The target was a toxin of the PemK/MazF family, from a type II toxin-antitoxin system of Chitinophagaceae. Its binding site combined a short stretch of helix, the end of a strand and neighbouring loops, and the binder was a helical miniprotein of 94 residues.

Target sequence: MFSPRQIIYITPFYFKNGNTPKPKYLVVLANESNKTIVASLTTRTNHVPSFVNKSHGCINIDDRCYNAYVFDPGKIIGDAGFFFPDPRPTFIYGNEVDDFDVTTLESVYPIEGVDYEIKDTLKQDEYESLIKCLQASRSVKRKIKKLLSNL

Starting binder sequence: GISRRERERRAALVEELRARLKRLRGRYARRLDRAGSPRAAREAQESLLKIKHIAFLLVLLDEMGQRGDPDFDRRREEIKGLIEEQRRHFERTQ

Computed backbone of the complex, before any changes:
């Protein structure tokens, strides 16, 4: 269903905690043990330390347990030319990386073009940089780091 | 808690509703594919959005069933009603 490196757009995405559903970009990190590991994307910056340059790439501050991967506005990051359309930087926060049962995703979002849209495939070097960033993180959930170590 | 047999019964009831919803979703998806106007496409998409929401409600229902929630039967009947409402809507708009 979902494959690693896919950039997915879901309108709406249903949150596990019951928050109001809303449109979300997701990046598929891996499929492992009937789980799909995804990173949700946000332009929110209220969790970013004020002294940090929000430059494209990995931000990992171990003594603050802060970990994020930044996508610059307008930078082409997909094999087919995709870039995030927001003029603000887009973030993946390591502590918000999550896993979903494949069967759950198939039951809620089964039809491409109806339930979700594949926007592009993340460039291989970008994907590798992102994975390395998350593997180094102290804020990514232990369960997720274990699943990512199987890559 | 509830017995293993009861959890299995509840899981089967959820799967029955998933099968009904999957069939209905397929019918609306075909209608969307065959839509001859932007209005017809939008209407089918709106129905598919409601079906996506019901699919998520079935995920929650399954979790209720597995944890032995006493409201399972009531909630199942509510969700079954939502599916039937969408089935009747499909037939009315044929």
């Amino acid at each position: 269903m979902f494959s690693p490196r896919q950039i997915i757009y879901i309108t709406p995405f249903y949150f596990k905690n019951g928050n109001t559903p809303k449109p979300k970009y997701l990046v598929v990190l891996a499929n492992e043990s009937n789980k799909t590991i995804v990173a949700s994307l946000t332009t929110r910056t209220n969790h970013v330390p004020s002294f940090v340059n929000k430059s494209h790439g990995c931000i990992n501050i171990d003594d603050r347990c802060y970990n994020a991967y930044v996508f610059d506005p307008g930078k082409i990051i997909g094999d087919a030319g995709f870039f995030f359309p927001d003029p603000r930087p887009t973030f993946i926060y390591g502590n918000e990386v999550d896993d979903f049962d494949v069967t759950t995703l198939e039951s809620v979002y089964p039809i491409e073009g109806v339930d979700y849209e594949i926007k592009d495939t993340l460039k291989q070097d970008e994907y590798e940089s992102l994975i390395k960033c998350l593997q180094a993180s102290r804020s990514v959930k232990r369960k997720i780091k274990k699943l990512l170590s199987n890559l | 808690g509830i017995s293993r047999r009861e959890r299995e019964r509840r899981a089967a009831l959820v799967e029955e509703l998933r099968a009904r919803l999957k069939r209905l979703r397929g019918r609306y998806a075909r209608r969307l594919d065959r839509a001859g106007s932007p209005r017809a496409a939008r209407e089918a998409q709106e129905s598919l959005l409601k079906i996506k929401h019901i699919a998520f409600l079935l995920v929650l229902l399954d979790e209720m069933g597995q944890r032995g929630d006493p409201d399972f039967d009531r909630r199942r009947e509510e969700i079954k009603g939502l599916i039937e409402e969408q089935r009747r809507h499909f037939e009315r708009t044929q």

All structures and binding effects described here came from computer prediction, not laboratory measurement. Each trial made replacements in the incumbent, the best design up to that point, and was judged against it.

## Trial 1: K52->M + V59->H

Both replacements lay in the binder's helix 2. K52 hydrogen-bonded to the backbone of target T11 and D115 and packed against target P12, Y14, Y109 and D115, while V59 rested on target T104. With K52->M + V59->H, the incumbent was predicted to remain much the better binder. The variant had no reliable pose. Methionine lacks lysine's hydrogen-bonding amino group and histidine is bulkier than valine, so either could have been responsible.

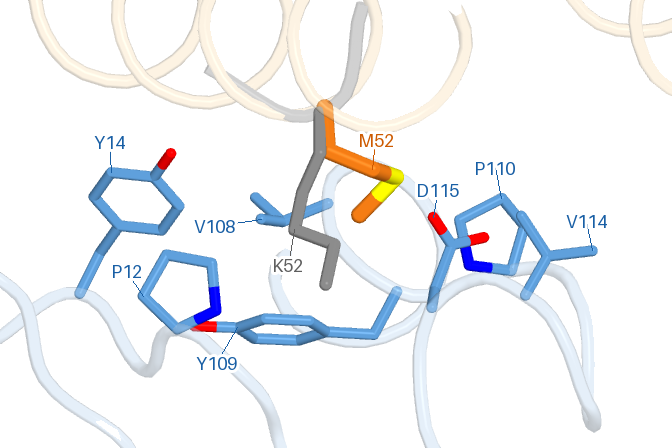
K52->M near target P12, Y14, Y109 and D115, with the variant laid onto the earlier pose, the old side chain gray, the new one orange and target residues blue. Dashes in these pictures mark polar contacts in a single prediction; the text goes by what most predictions agree on, which may be fewer bonds.

## Trial 2: L48->V

L48, in binder helix 2, packed against target V114. Once L48->V was made, the binder was predicted to grip far more loosely than the incumbent, and it could not be placed with confidence. Valine is shorter and less suited to helices, so it may have fallen short of its hydrophobic partner.

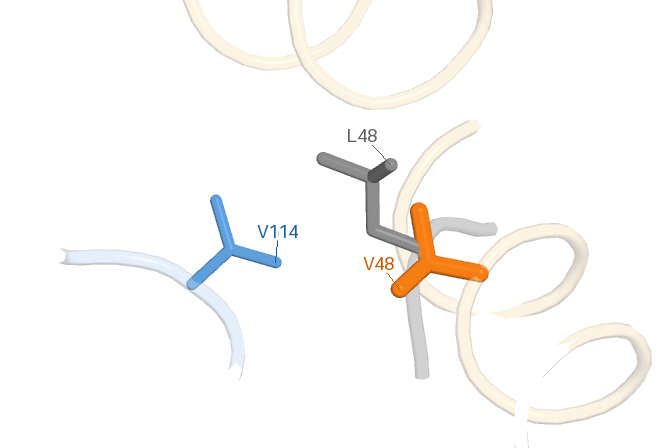
L48->V beside target V114.

## Trial 3: R25->N + V59->M

R25, in binder helix 1, hydrogen-bonded to the backbone of target S107 and lay against target P110 and I111. Binder V59 contacted target T104. With R25->N + V59->M introduced, the design became a much weaker binder in the prediction, with an uncertain pose. Asparagine probably lacked arginine's reach, although the longer methionine may also have fitted poorly.

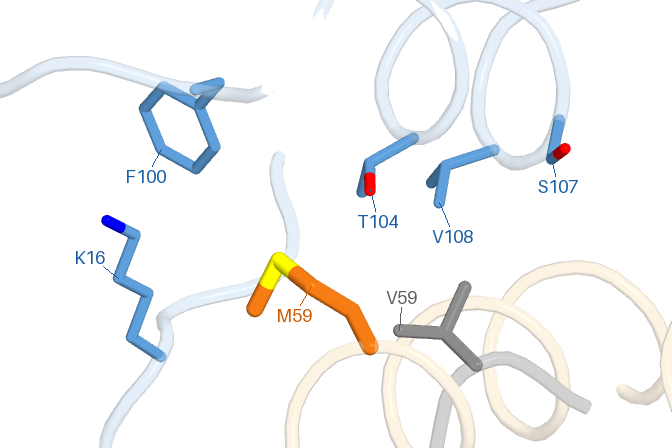
V59->M near target K16, F100, T104, S107 and V108.

## Trial 4: R18->G

R18, in binder helix 1, only grazed target S107. Evaluation of R18->G showed a large loss of predicted binding, and no dependable pose emerged. So faint a contact hardly explained this. Glycine may have loosened the helix, or the positive charge may have mattered.

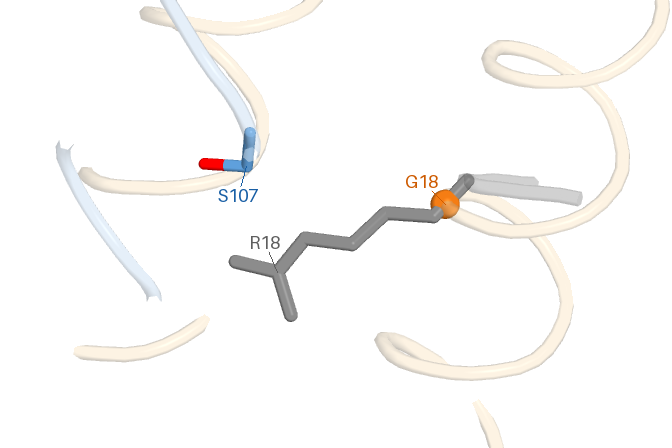
R18->G beside target S107.

## Trial 5: F56->L

F56, in binder helix 2, packed against target Y14. The incumbent was expected to bind far better than the F56->L variant, whose placement was unresolved. Leucine is hydrophobic too, but probably offered the tyrosine less surface than a flat aromatic ring did.

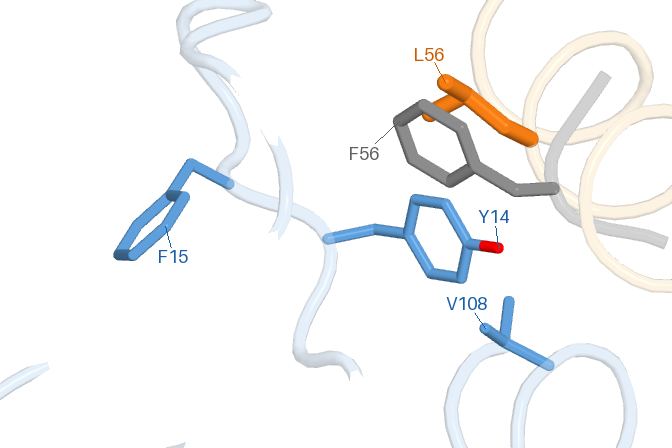
F56->L near target Y14, F15 and V108.

## Trial 6: A29->P

A29, in binder helix 1, lightly brushed target I111. After A29->P, the modelled grip was far looser than the incumbent's, and the pose was unreliable. Proline cannot donate a backbone hydrogen bond and may have distorted the helix one turn from binder R25.

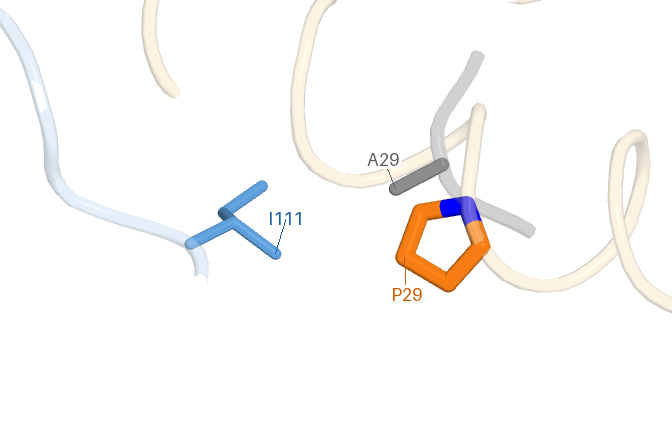
A29->P beside target I111, with the variant laid onto the earlier pose.

## Trial 7: R25->M + A55->E

Binder R25 bonded to the backbone of target S107 and packed on target P110 and I111, while A55, in helix 2, just reached target S107 and V108. R25->M + A55->E gave a much weaker predicted binder with no convincing pose. Methionine could not supply arginine's hydrogen bond, and glutamate may have crowded a charge against a hydrophobic valine. The two effects could not be separated.

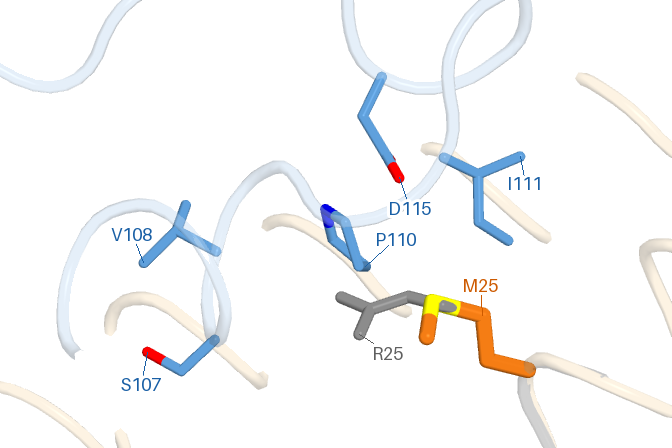
R25->M near target S107, P110 and I111, with the variant laid onto the earlier pose.

## Trial 8: V59->I

Binder V59 sat against target T104. V59->I, which added just one carbon, severely hurt computed binding and left the pose in doubt. Space may have been tight in this orientation, consistent with the earlier histidine and methionine variants, though the contacts did not establish a cause.

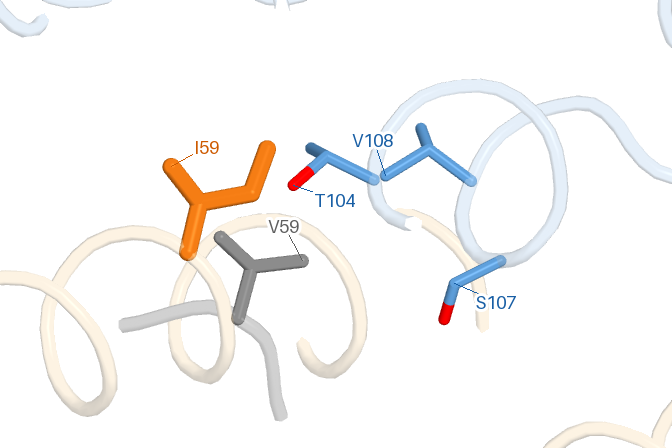
V59->I near target T104, S107 and V108.

## Trial 9: R9->A + A29->V

In binder helix 1, R9 had no lasting target contact and A29 brushed target I111. With R9->A + A29->V, the incumbent was predicted to be outperformed, and the variant took its place. A9 still made no steady contact, while V29 lightly touched target I111 and V114. Valine may have extended the hydrophobic contact, but the removal of R9 could also have contributed.

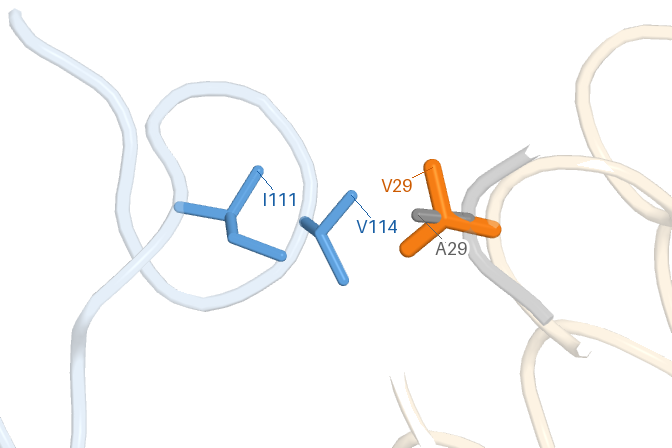
A29->V near target I111 and V114.

## Trial 10: R18->E

Binder R18 lay in marginal contact with target S107. Once R18->E was made, the binder was expected to hold the target much more loosely than the incumbent did. E18 had no steady target contact. Glutamate suits helices, so helix weakening alone seemed an unlikely account of both this and the glycine result. Arginine's charge or length may have mattered.

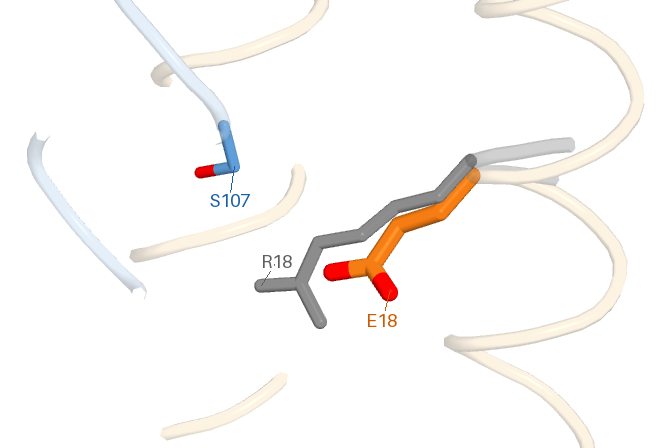
R18->E beside target S107.

## Trial 11: Q45->Y

Q45, in binder helix 2, made no persistent contact with the target. With Q45->Y introduced, the design became a tighter predicted binder and the new incumbent. Y45 packed against target V114, which binder L48 also touched. The broad ring probably covered hydrophobic surface that glutamine had left exposed.

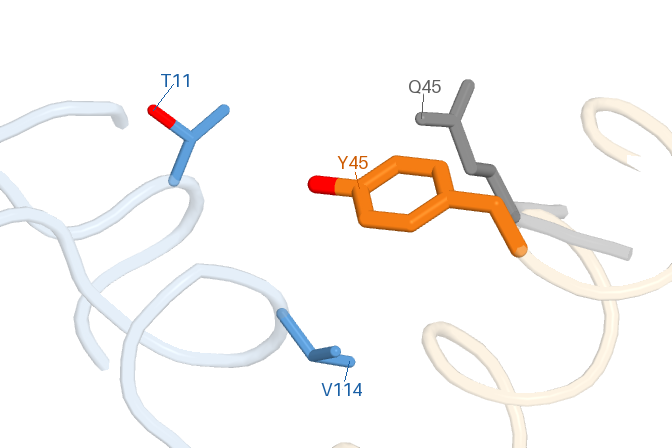
Q45->Y near target T11 and V114.

## Trial 12: R18->H + Y45->K

Binder R18 grazed target S107, and binder Y45 packed on target V114. R18->H + Y45->K hurt predicted binding. H18 kept a faint touch on S107, but K45 had no steady contact. Losing the ring against V114 was a plausible cause, although the loss of arginine may have shared the blame.

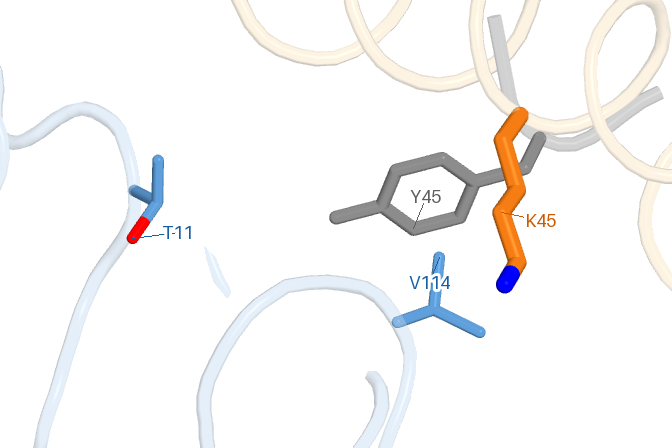
Y45->K near target T11 and V114.

## Trial 13: Y45->F + L48->M

Binder Y45 and L48 both leaned on target V114. Against Y45->F + L48->M, the incumbent remained by far the better predicted binder. Both new side chains still packed on V114, so the contacts did not explain the loss. Tyrosine's hydroxyl, leucine's branched shape or both may have mattered.

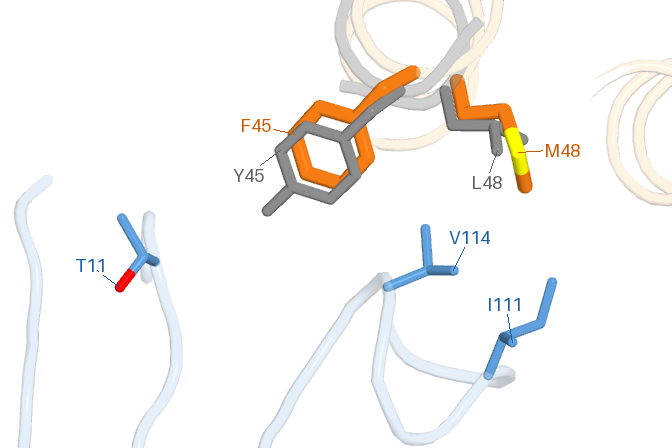
Y45->F + L48->M near target T11, I111 and V114.

## Trial 14: R88->E

R88, in binder helix 3, had no regular contact with the target. After R88->E, the computed grip was looser than the incumbent's. E88 made no steady contact either, leaving no direct explanation. The charge reversal might have affected the binder's own fold or its long-range electrostatics.

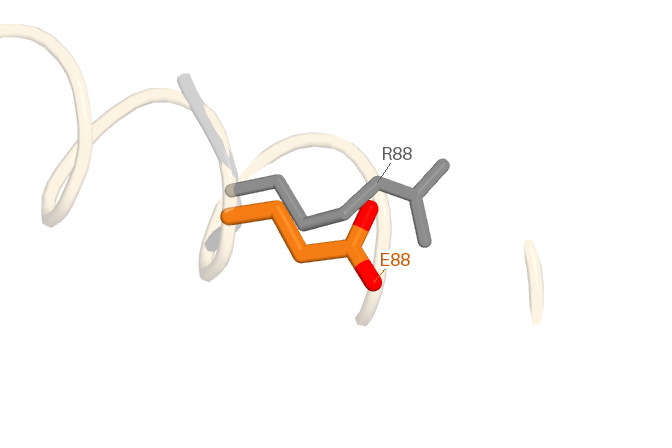
R88->E, with no target residue close enough to be drawn.

## Trial 15: F56->W

Binder F56 rested against target Y14. Once F56->W was introduced, the design became a tighter binder in the model and replaced the incumbent. W56 kept the contact with Y14 and also packed on target F15 and K16. The larger ring system probably covered more of this loop, in keeping with the poor result for the smaller leucine.

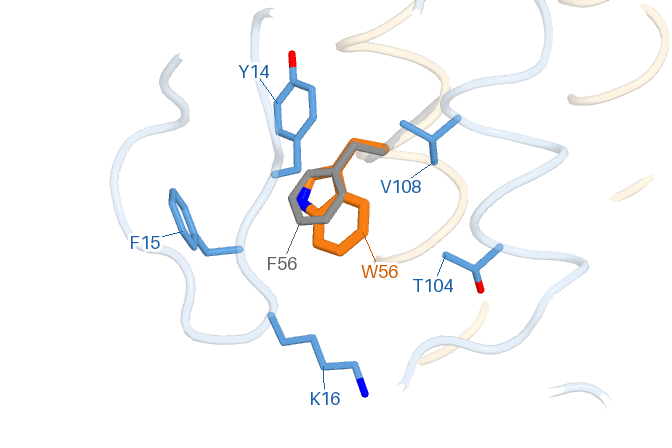
F56->W near target Y14, F15 and K16.

## Trial 16: H53->M

H53, in binder helix 2, packed against target Y14. H53->M neither helped nor hurt predicted binding appreciably, so the incumbent was kept. M53 only skimmed Y14, which suggested that close packing from this position was dispensable, perhaps because binder K52 and W56 also contacted that tyrosine.

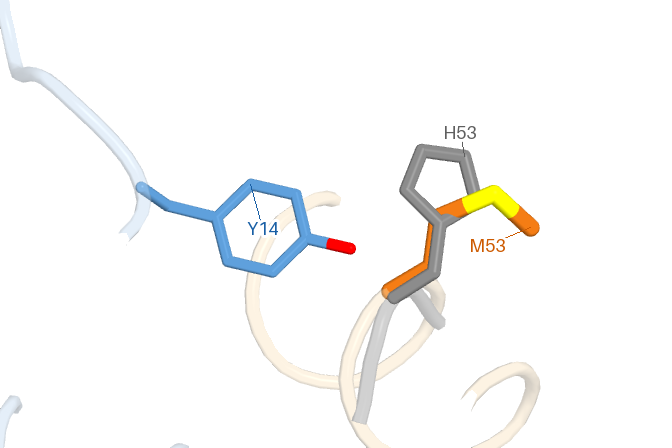
H53->M beside target Y14.

## Trial 17: W56->V + V59->Q

Binder W56 covered target Y14, F15 and K16, and binder V59 touched target T104. With W56->V + V59->Q, the incumbent was predicted to stay the better binder.

The pose shifted. V56 packed on target Y14, K16 and V108, but not F15. Q59 packed on target K16, F100 and D101, and hydrogen-bonded to target T104 and the backbone of target D99 and D101. Binder K52 gained packing and a backbone hydrogen bond with target V108, plus a salt bridge to target D115. Binder R25, however, lost its hold on target S107, P110 and I111. The new contacts apparently did not make up for that loss and the missing tryptophan ring.

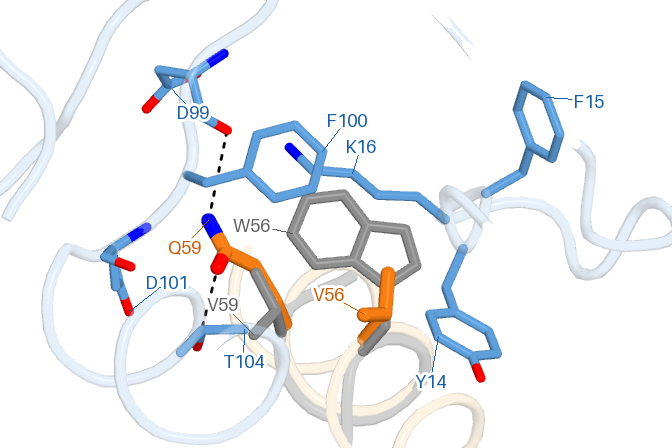
W56->V + V59->Q near target Y14, F15, K16, D99, D101 and T104, with the old binder laid onto the new pose.

## Trial 18: R25->Q

Binder R25 hydrogen-bonded to the backbone of target S107 and packed on target P110 and I111. Once R25->Q was made, the predicted grip was looser than the incumbent's. Q25 kept only the contact with I111. Binder K52 gained packing on target V108 and a salt bridge to target D115, but binder A55 lost its packing on V108, and binder W56 lost target K16. As the asparagine and methionine variants had hinted, this position probably needed both arginine's length and its hydrogen-bonding tip.

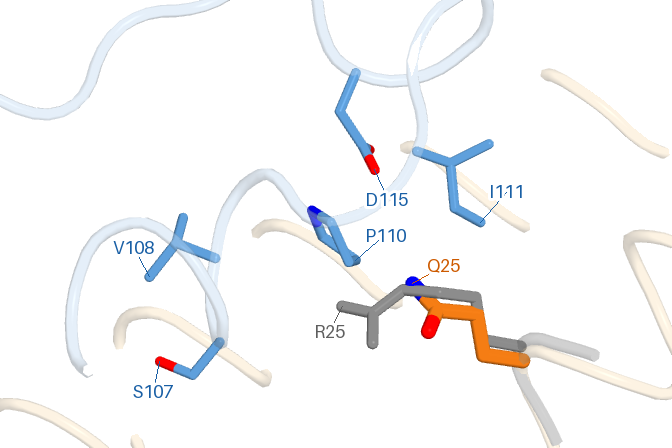
R25->Q near target S107, P110 and I111.

## The resulting design

The best design came from trial 15 and carried R9->A + A29->V + Q45->Y + F56->W. It was predicted to bind far better than the starting design, with a confidently modelled interface.

Final binder sequence: GISRREREARAALVEELRARLKRLRGRYVRRLDRAGSPRAAREAYESLLKIKHIAWLLVLLDEMGQRGDPDFDRRREEIKGLIEEQRRHFERTQ

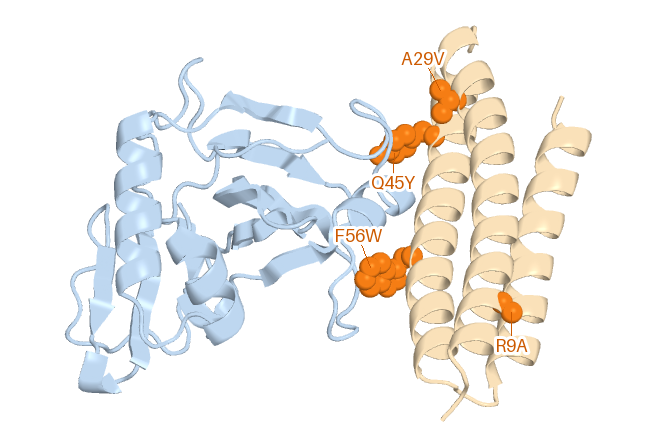
The final complex, with the target pale blue, the binder pale orange and the side chains that differ from the start as orange spheres.

## What the target wanted

The predictions favored large aromatic side chains at two places on binder helix 2: tryptophan at 56 across target Y14, F15 and K16, and tyrosine at 45 beside leucine at 48 on target V114. They also favored long, basic side chains that both packed and hydrogen-bonded to the target's backbone. Binder R25 did so at target S107, P110 and I111, and binder K52 at target T11, Y14, Y109 and D115, although K52 was never replaced alone.

Compact residues, alanine at binder 55 and valine at 59, appeared to suit target V108 and T104. Valine at binder 29 was favored together with alanine at 9, and position 53 tolerated methionine.

The predictions argued against smaller side chains at binder 25, 48 or 56, larger ones at 59, and proline at 29. They also disfavored removing binder R18 or reversing the charge of R88, even though these residues had little or no direct contact with the target.